Nanobody variants against the UPF0301 protein DES40_2063

Target, UPF0301 protein DES40_2063 from Robiginitomaculaceae: MTIRPPNTKTQTAYFSGRFLLATPAMGDPRFSDALIYICSHDASGAMGIIINKSKSGLHLSDLLDQIGVEGDIRVADTPVLNGGPVDIDRGFVLHSADYFKDDTSLKLSDTLTLTSTKDILQALVEEEAPKKAMLAIGYSGWGPKQLETEIADNAWLVVDVDEGIIFNADLDMKKNQALKALGVSPEALSFIGGRA

Starting nanobody, numbered sequentially along the chain: ELQLVESGGGLVQAGGSLTVSCAASGFNLSQYDVGWSRQAPGKERELVAAILLMGKIKYADTVKGRFTISRDNAKNTLYLQMNSLKPEDTAMYYCAKINQSFFGVSYYWGQGTQVTVSG

Here is the predicted structure of the unmutated complex.
């Protein structure tokens, strides 16, 4: 019997569907105090959306007015998120699974969907609107192995929180919910990042 | 600075195959919508294949089943494998970074590579 080498490499953990909280070891100020939902993560990289930072104080109705969408919104008038520094004029809507378009929507979980084309903006003022929506402008991106390395270097803590945190309109409270889920005070988080 | 450089074009017989490639620099292909467009003489430029953010792939109806788009993230290179080529596939093929916004779609193009299908 000849010795065969393993036909697969050790696979690194992927964090699709997980929440990450930035620590002080995260050196990029654009991610300071950021709570990020990871939309996708595989061998080619990762994409995520910061869910606790406002885009210039805008609310969803303000954005719809600016782009010329007529009608009253049928969802909560939530803050527009600053989703991250990549492609700062591109928008994404994280929304409940009761809205889906084959060509434009991606299922993130059984209860969460992402739609990135402007068609959903019109839907927000129509009967087909999803029950919950949170709009982000810009997103966060990682190249191959980059997110894995950052987690190993303590730049991010993996946080086990209910997915519904995405739709909480009180953005400042999202960090507190993440810290509560970790069992860590804000002071202890600073200490953990500083020990890295 | 952002740069897209296409290569691999040439003359091929009808029914044949050809792969064109695009080397990107100044940005990471995996973090944007990217694709291939073509422009035949006297015709408007048309998008033939795209890899959207988060990996969804789209093809124009005229090439579906014959063309395959792919990318190599380690080399930051985009590919278009073209099979069962027809004379009407003759065009200048352009690599594109595709910028989608709420106000519309815009493109950053490379210089292009010529594909000519004879017979």
């Amino acid at each position: 019997m000849t010795i065969r080498p393993p036909n697969t490499k050790t696979q690194t953990a992927y964090f699709s569907g997980r929440f990450l909280l930035a620590t002080p070891a995260m050196g990029d100020p654009r991610f300071s105090d950021a709570l990020i939902y990871i939309c996708s993560h595989d061998a080619s990289g990762a994409m995520g959306i910061i869910i606790n930072k406002s885009k210039s104080g805008l609310h969803l109705s303000d954005l719809l007015d600016q782009i010329g969408v007529e009608g009253d919104i049928r969802v909560a008038d939530t803050p527009v998120l600053n989703g991250g520094p990549v492609d700062i004029d591109r928008g994404f809507v994280l929304h409940s699974a009761d809205y889906f378009k084959d060509d434009t929507s991606l299922k993130l979980s059984d209860t969460l969907t992402l739609t990135s084309t402007k068609d959903i903006l019109q839907a927000l003022v129509e009967e087909e609107a999803p029950k919950k929506a949170m709009l982000a402008i810009g997103y966060s991106g990682w190249g191959p192995k980059q997110l894995e390395t950052e987690i190993a270097d303590n730049a991010w803590l993996v946080v086990d929180v209910d997915e519904g945190i995405i739709f909480n309109a009180d953005l400042d409270m999202k960090k507190n919910q993440a810290l509560k889920a970790l069992g860590v005070s804000p002071e202890a988080l600073s200490f953990i990042g500083g020990r890295a | 600075e952002l740069q897209l450089v296409e290569s691999g074009g040439g003359l091929v017989q009808a029914g044949g195959s050809l792969t064109v490639s695009c080397a990107a620099s100044g940005f990471n292909l995996s973090q944007y919508d990217v694709g291939w467009s073509r422009q035949a003489p006297g015709k408007e430029r048309e998008l033939v294949a795209a890899i959207l953010l988060m990996g969804k792939i789209k093809y124009a109806d005229t090439v579906k089943g014959r063309f395959t788009i792919s990318r190599d993230n380690a080399k930051n290179t985009l590919y278009l494998q073209m099979n069962s080529l027809k004379p009407e596939d003759t065009a200048m093929y352009y690599c594109a970074k595709i910028n989608q916004s709420f106000f519309g779609v815009s493109y950053y193009w490379g210089q292009g590579t010529q594909v000519t299908v004879s017979g």

All structures and effects described here come from computation, not from experiment.

1. What does p.Asp33Gln, in CDR1 of the starting nanobody, do to binding?

Prediction: The predicted effect is negative. Asp33 forms a salt bridge with target Arg90, and with neutral glutamine the binder cannot be placed reliably. The charge pair probably helps anchor it. The starting sequence remains the template, the best design so far and the basis for the next swap.

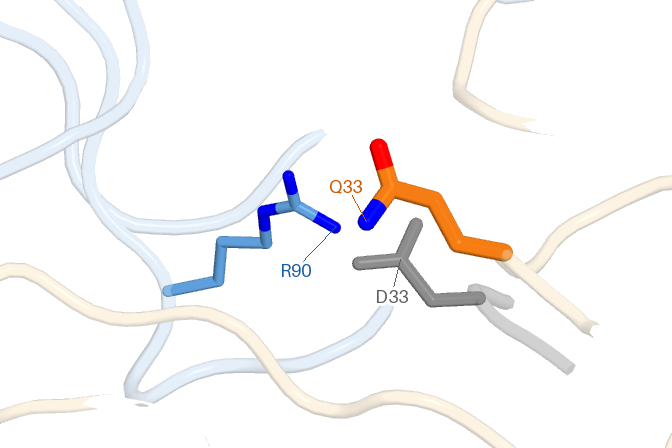
The p.Asp33Gln swap beside target Arg90, with the old side chain gray, the new one orange and the target in blue. The close-ups each come from a single predicted structure, whose polar contacts are dashed; a bond that most other predictions lack is treated as absent in the text.

2. What happens when p.Asp33Gly in CDR1 is paired with p.Phe102Tyr in CDR3?

Prediction: Computed binding goes down sharply, and no dependable binding geometry emerges. Glycine cannot form the bridge to target Arg90, while tyrosine adds a hydroxyl to a ring lying among target Ile67, Leu121, Leu135 and Ile137. Either could hurt, and this step does not separate them.

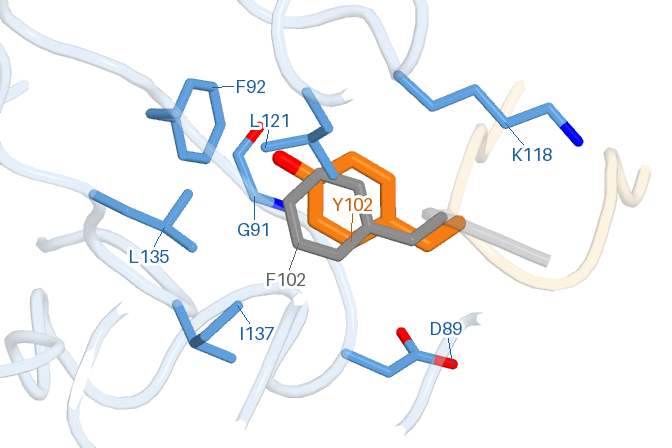
The p.Phe102Tyr swap with target Asp89, Phe92, Leu121, Leu135 and Ile137.

3. How does p.Gln31Ile in CDR1 fare?

Prediction: Predicted affinity is higher. Ile31 keeps the backbone hydrogen bond to target Tyr139 and gives up glutamine's bond to target Gly141, but its packing extends from Gly141 to Val86 and Trp142. This patch seems to prefer a nonpolar partner. Binder Lys58 and Asn73 also gain contacts, with target Asp103 and Pro144 respectively. The swap enters the template.

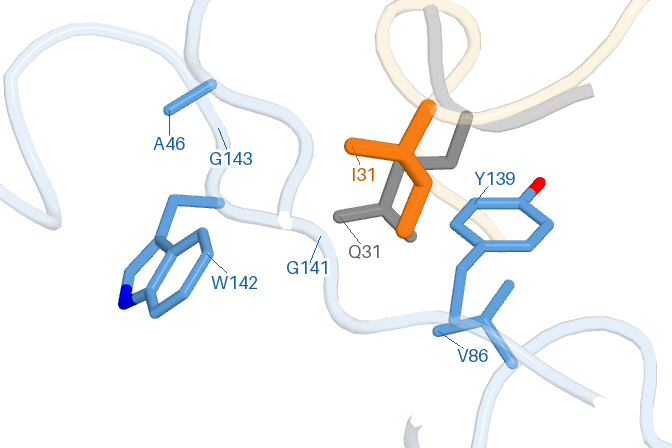
The p.Gln31Ile swap with target Val86, Tyr139, Gly141 and Trp142.

4. What follows from p.Ile31Gln in CDR1 together with p.Asn99His in CDR3?

Prediction: The pair is expected to reduce affinity. His99 hydrogen-bonds to target Asp87 and Asp89, where asparagine only grazes Asp87, but Gln31 loses the packing against target Val86 and Trp142. Given step 3, the return to glutamine is the likely cost. The template keeps Ile31 and Asn99.

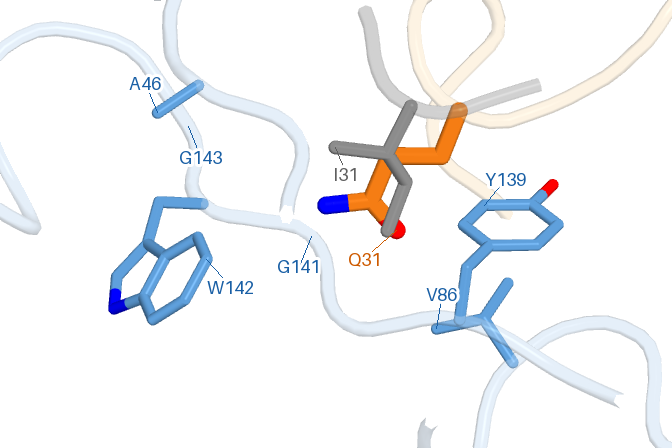
The p.Ile31Gln swap beside target Val86, Tyr139, Gly141 and Trp142.

5. Does p.Phe103Trp in CDR3 alter binding?

Prediction: Computed binding stays about level. Tryptophan keeps phenylalanine's contact with target Ile67 and also reaches Leu63, but the extra nonpolar surface brings no evident benefit. The swap is not carried forward.

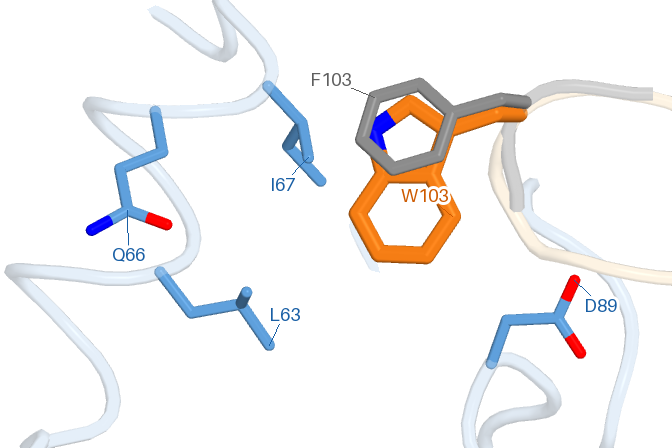
The p.Phe103Trp swap with target Leu63, Gln66, Ile67 and Asp89.

6. What about p.Gly55Asn in CDR2 combined with p.Phe103Met in CDR3?

Prediction: The predicted effect is positive. Asn55 hydrogen-bonds to target Asp42, where glycine has no lasting contact, and Met103 rests against target Ile67 as phenylalanine does. Elsewhere, binder Phe102 gains contact with target Ser116, while binder Lys56 and Asn73 let go of target Asp103 and Ser44. Neither swap can be credited alone, and both join the template.

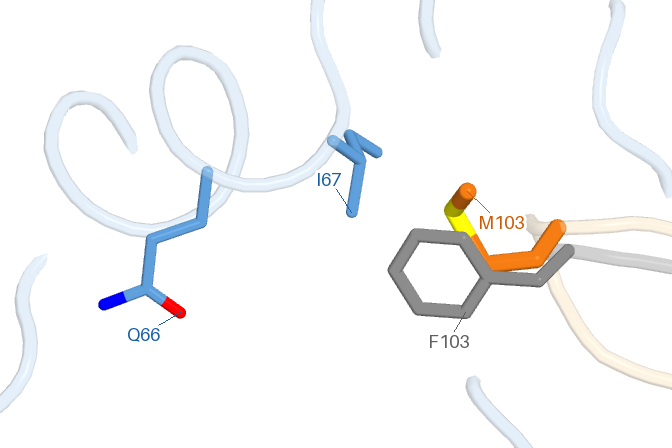
The p.Phe103Met swap next to target Gln66 and Ile67.

7. How does the template respond to p.Gln100Arg in CDR3?

Prediction: Predicted affinity is essentially unchanged. Both side chains lie against target Arg90, although arginine brings a like charge close to it. Any repulsion seems to be tolerated or offset, and the template retains Gln100.

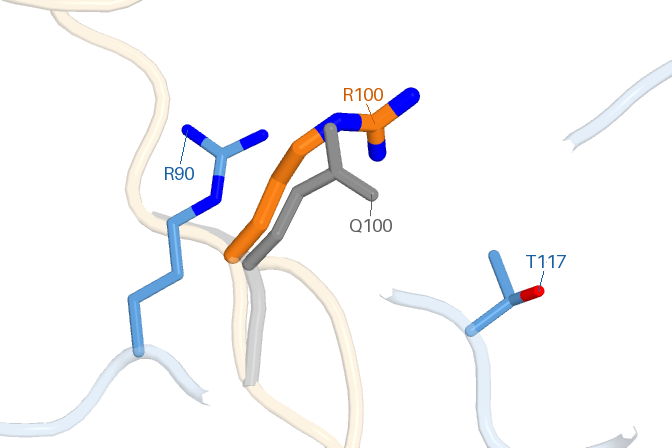
The p.Gln100Arg swap with target Arg90 and Thr117.

8. What is the effect of p.Phe102Trp in CDR3?

Prediction: The predicted effect is neutral. Phe102 sits in a largely nonpolar pocket formed by target Ile67, Gly91, Ser116, Thr117, Leu121 and Leu135. Tryptophan reaches further target residues, including Leu63, Phe92 and Val93, and hydrogen-bonds to the Ser116 backbone. The pocket apparently accepts a larger aromatic ring without rewarding it, so Phe102 stays.

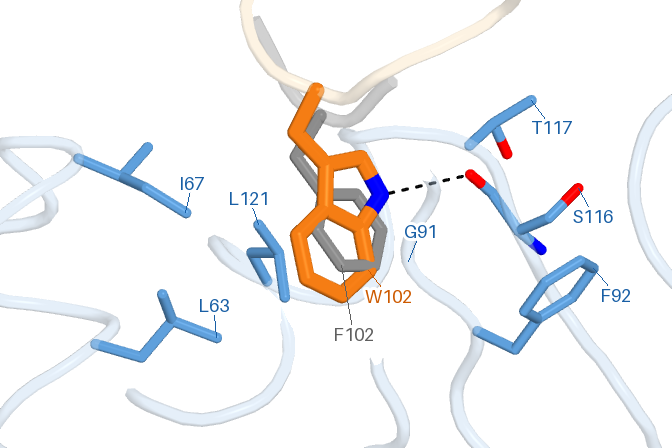
The p.Phe102Trp swap among target Leu63, Ile67, Phe92, Ser116 and Leu121.

9. And p.Phe102Tyr on its own?

Prediction: Predicted affinity is much lower. Tyrosine keeps contact with target Ile67 but leaves Gly91, Ser116, Thr117, Leu121 and Leu135, lying instead against Leu63, Ile137 and Asp89, with a backbone hydrogen bond to the last. The cost of burying a hydroxyl plausibly displaces the ring. This swap alone might account for much of the loss in step 2.

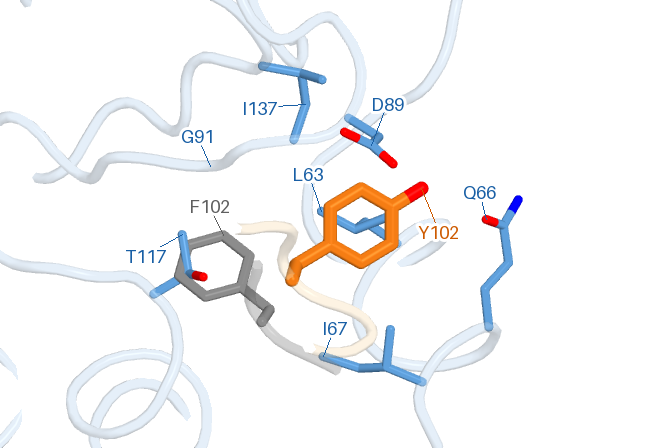
The p.Phe102Tyr swap with target Leu63, Ile67, Asp89 and Ile137.

10. What does p.Phe102Val do at the same position?

Prediction: It is expected to reduce affinity greatly. The pocket contacts vanish, leaving Val102 with a backbone hydrogen bond to target Asp89. Valine is nonpolar but probably too short to reach target Leu121 and Leu135, so size seems to matter alongside hydrophobicity.

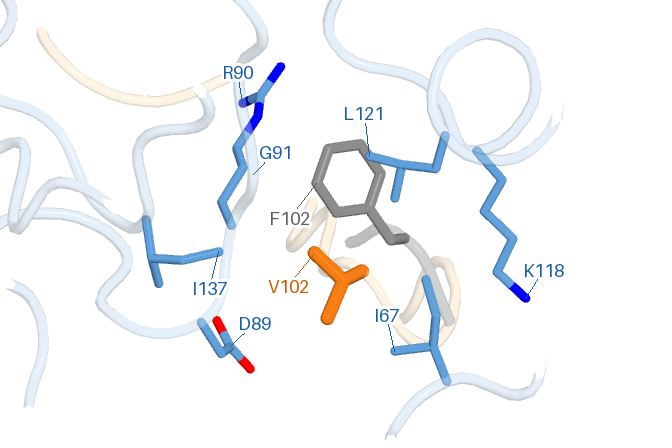
The p.Phe102Val swap with target Ile67, Asp89, Gly91 and Leu121.

11. How does p.Asn55Gln in CDR2 compare with the template?

Prediction: Computed binding hardly moves. The longer amide loses the hydrogen bond to target Asp42 and only brushes Asp42 and Ser44. That bond therefore looks dispensable, which cautions against using it to explain step 6. Asn55 is retained.

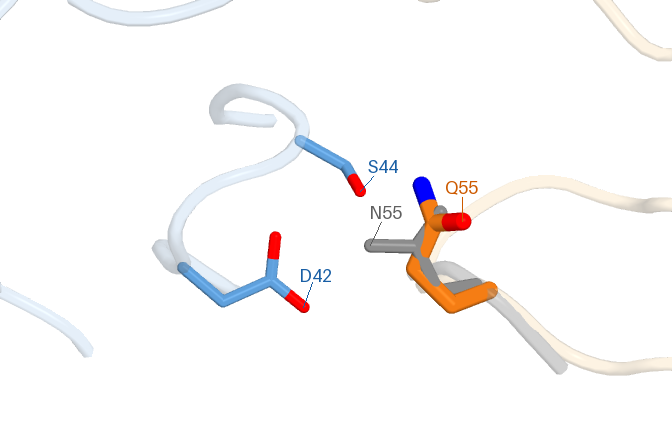
The p.Asn55Gln swap near target Asp42 and Ser44.

12. What comes of p.Lys56Arg in CDR2?

Prediction: The swap is expected to enhance affinity. Lysine and arginine both carry a positive charge and both lie against target Leu106, so the contacts do not explain the gain. Arg56 becomes part of the template.

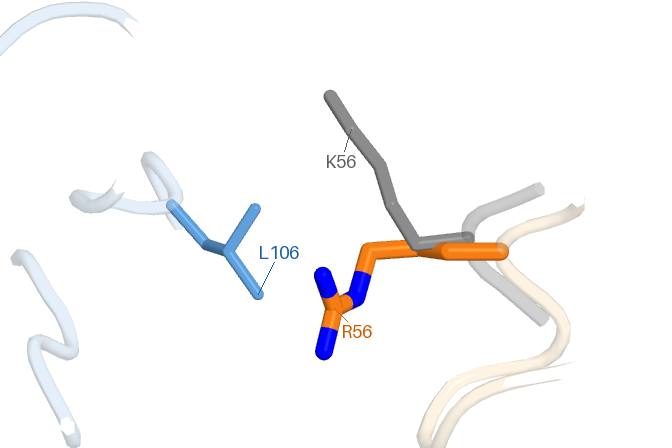
The p.Lys56Arg swap beside target Leu106.

13. How does p.Phe102Asp in CDR3 affect binding?

Prediction: The predicted effect is strongly negative. No trustworthy model of the complex results, so the new contacts are unknown. A short, charged side chain would presumably leave the space between target Ile67, Leu121 and Leu135 unfilled, and would be costly to remove from water.

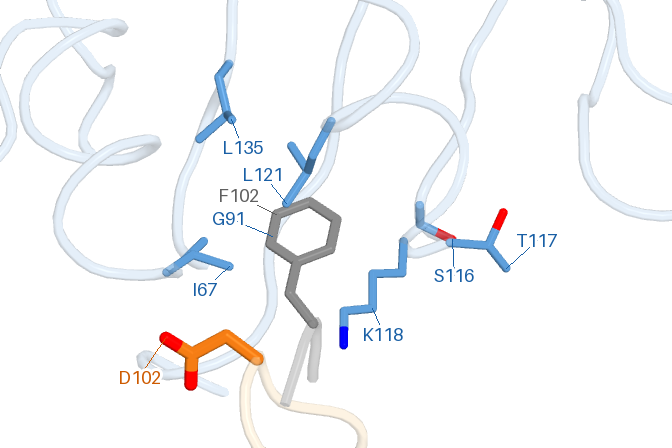
The p.Phe102Asp variant laid onto the template's pose, with target Ile67, Ser116, Leu121 and Leu135.

14. What happens with p.Ser101Thr in CDR3?

Prediction: Computed binding goes up. Serine scarcely meets target Asp89 and Arg90, whereas threonine packs against both. Nearby, binder Asn99 gains a hydrogen bond to target Asp89, and binder Gln100 trades its packing against target Arg90 for a backbone hydrogen bond. The added methyl group may fill a gap and settle the loop. The template takes on Thr101.

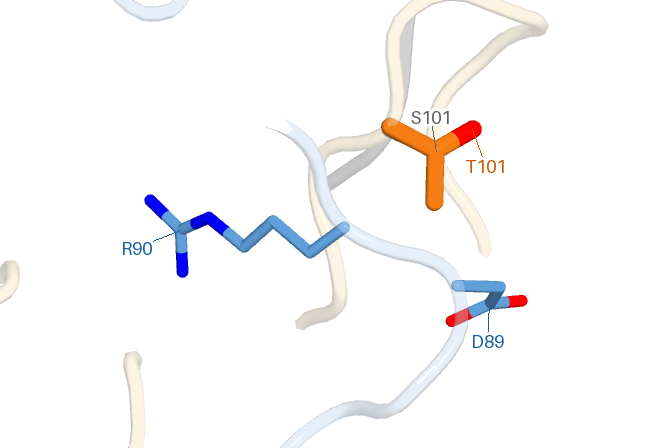
The p.Ser101Thr swap with target Asp89 and Arg90.

15. What do p.Ile31Met in CDR1 and p.Leu53Gln in CDR2 do together?

Prediction: Predicted affinity is far lower. Met31 preserves isoleucine's contacts, but Gln53 loses leucine's packing against target Arg90, Phe92 and Tyr139 and meets only Met47. The CDR3 hydrogen bonds gained in step 14 also disappear. A polar amide facing this aromatic patch is the likelier cause, although neither swap is tested alone. Both are set aside.

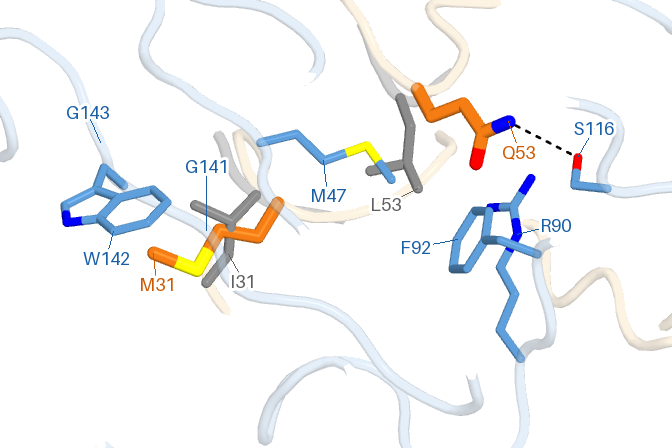
The p.Ile31Met and p.Leu53Gln swaps with target Met47, Arg90, Phe92, Gly141 and Trp142.

16. What does p.Asn99His in CDR3 do by itself?

Prediction: Predicted affinity is about the same. In this template Asn99 already leans on target Asp87 and hydrogen-bonds to Asp89. Histidine adds a bond to Asp87, but binder Thr101 and Phe102 lose contact with target Arg90 and Lys118 respectively, perhaps cancelling any gain. Asn99 stays.

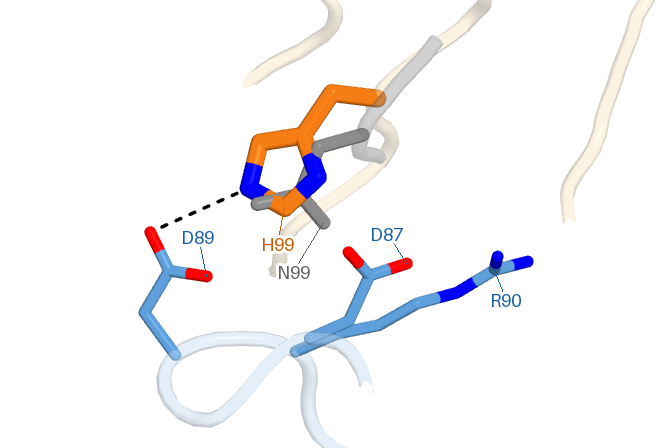
The p.Asn99His swap beside target Asp87, Asp89 and Arg90.

17. How does p.Leu53Trp in CDR2 fare?

Prediction: Computed binding goes down steeply. Tryptophan keeps leucine's partners and adds target Cys39, Met47 and Leu114. However, binder Met54 loses target Met47 and Leu106, and binder Gln100 loses its bond to target Arg90. The bulky ring probably gains its contacts by crowding its neighbour, and the template keeps Leu53.

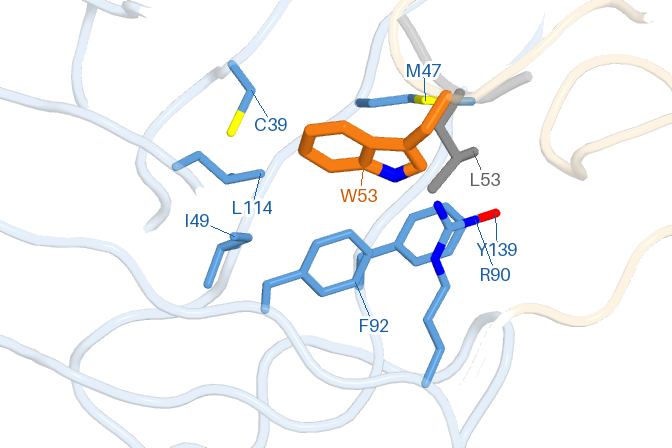
The p.Leu53Trp swap among target Cys39, Met47, Arg90, Phe92, Leu114 and Tyr139.

18. What is the result of p.Ser30Ile in CDR1 with p.Lys58Ser in CDR2?

Prediction: The pair is expected to reduce affinity. Ile30 packs against target Pro144, which serine only skims, while Ser58 gives up lysine's faint contact with target Asp103. Losing a positive charge near that aspartate may matter, but these small contact changes do not show which swap is responsible. Neither is kept.

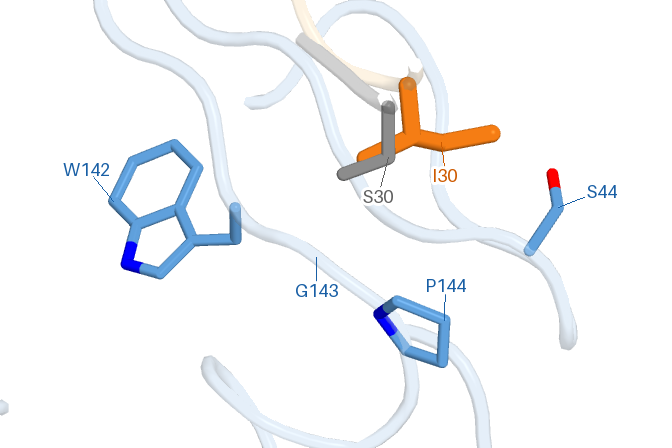
The p.Ser30Ile swap with target Ser44, Trp142, Gly143 and Pro144.

The best design overall is the template from step 14, carrying p.Gln31Ile, p.Gly55Asn, p.Lys56Arg, p.Ser101Thr and p.Phe103Met. Its predicted affinity is much higher than that of the starting nanobody, and its interface is modelled with confidence.

Final nanobody: ELQLVESGGGLVQAGGSLTVSCAASGFNLSIYDVGWSRQAPGKERELVAAILLMNRIKYADTVKGRFTISRDNAKNTLYLQMNSLKPEDTAMYYCAKINQTFMGVSYYWGQGTQVTVSG

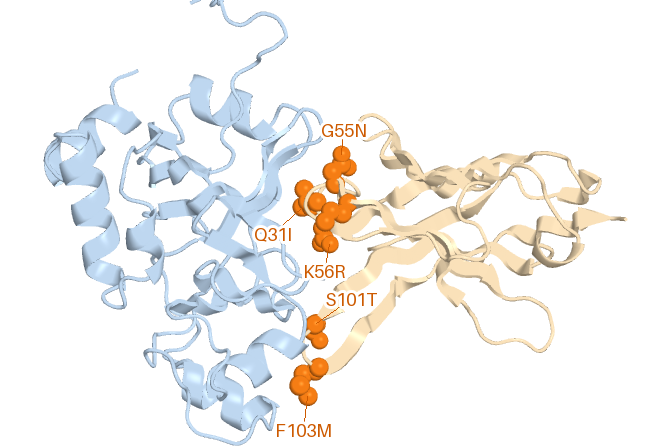
The whole final complex, with the target pale blue, the binder pale orange and the side chains that differ from the start as orange spheres.

What does this target want from a binder? The predictions favor well-fitted nonpolar side chains, supported by polar contacts along the target loop from Asp87 to Arg90. Binder position 102 needs a large hydrophobic ring for the pocket around target Ile67, Leu121 and Leu135, with phenylalanine and tryptophan doing about equally well. Binder Leu53 suits target Phe92 and Tyr139, leaving room for binder Met54 against target Met47 and Leu106. In CDR1, Ile31 covers target Val86 and Trp142, and Asp33 supplies a negative charge for target Arg90.

The predictions also favor threonine over serine at binder position 101, arginine over lysine at 56, and Asn55 with Met103 as a pair. They argue against tyrosine, valine or aspartate at 102, removing the charge at 33, and tryptophan or probably glutamine at 53. Extra contacts from larger side chains at 99, 102 and 103 bring no computed gain, so fit appears to count for more than the amount of surface touched.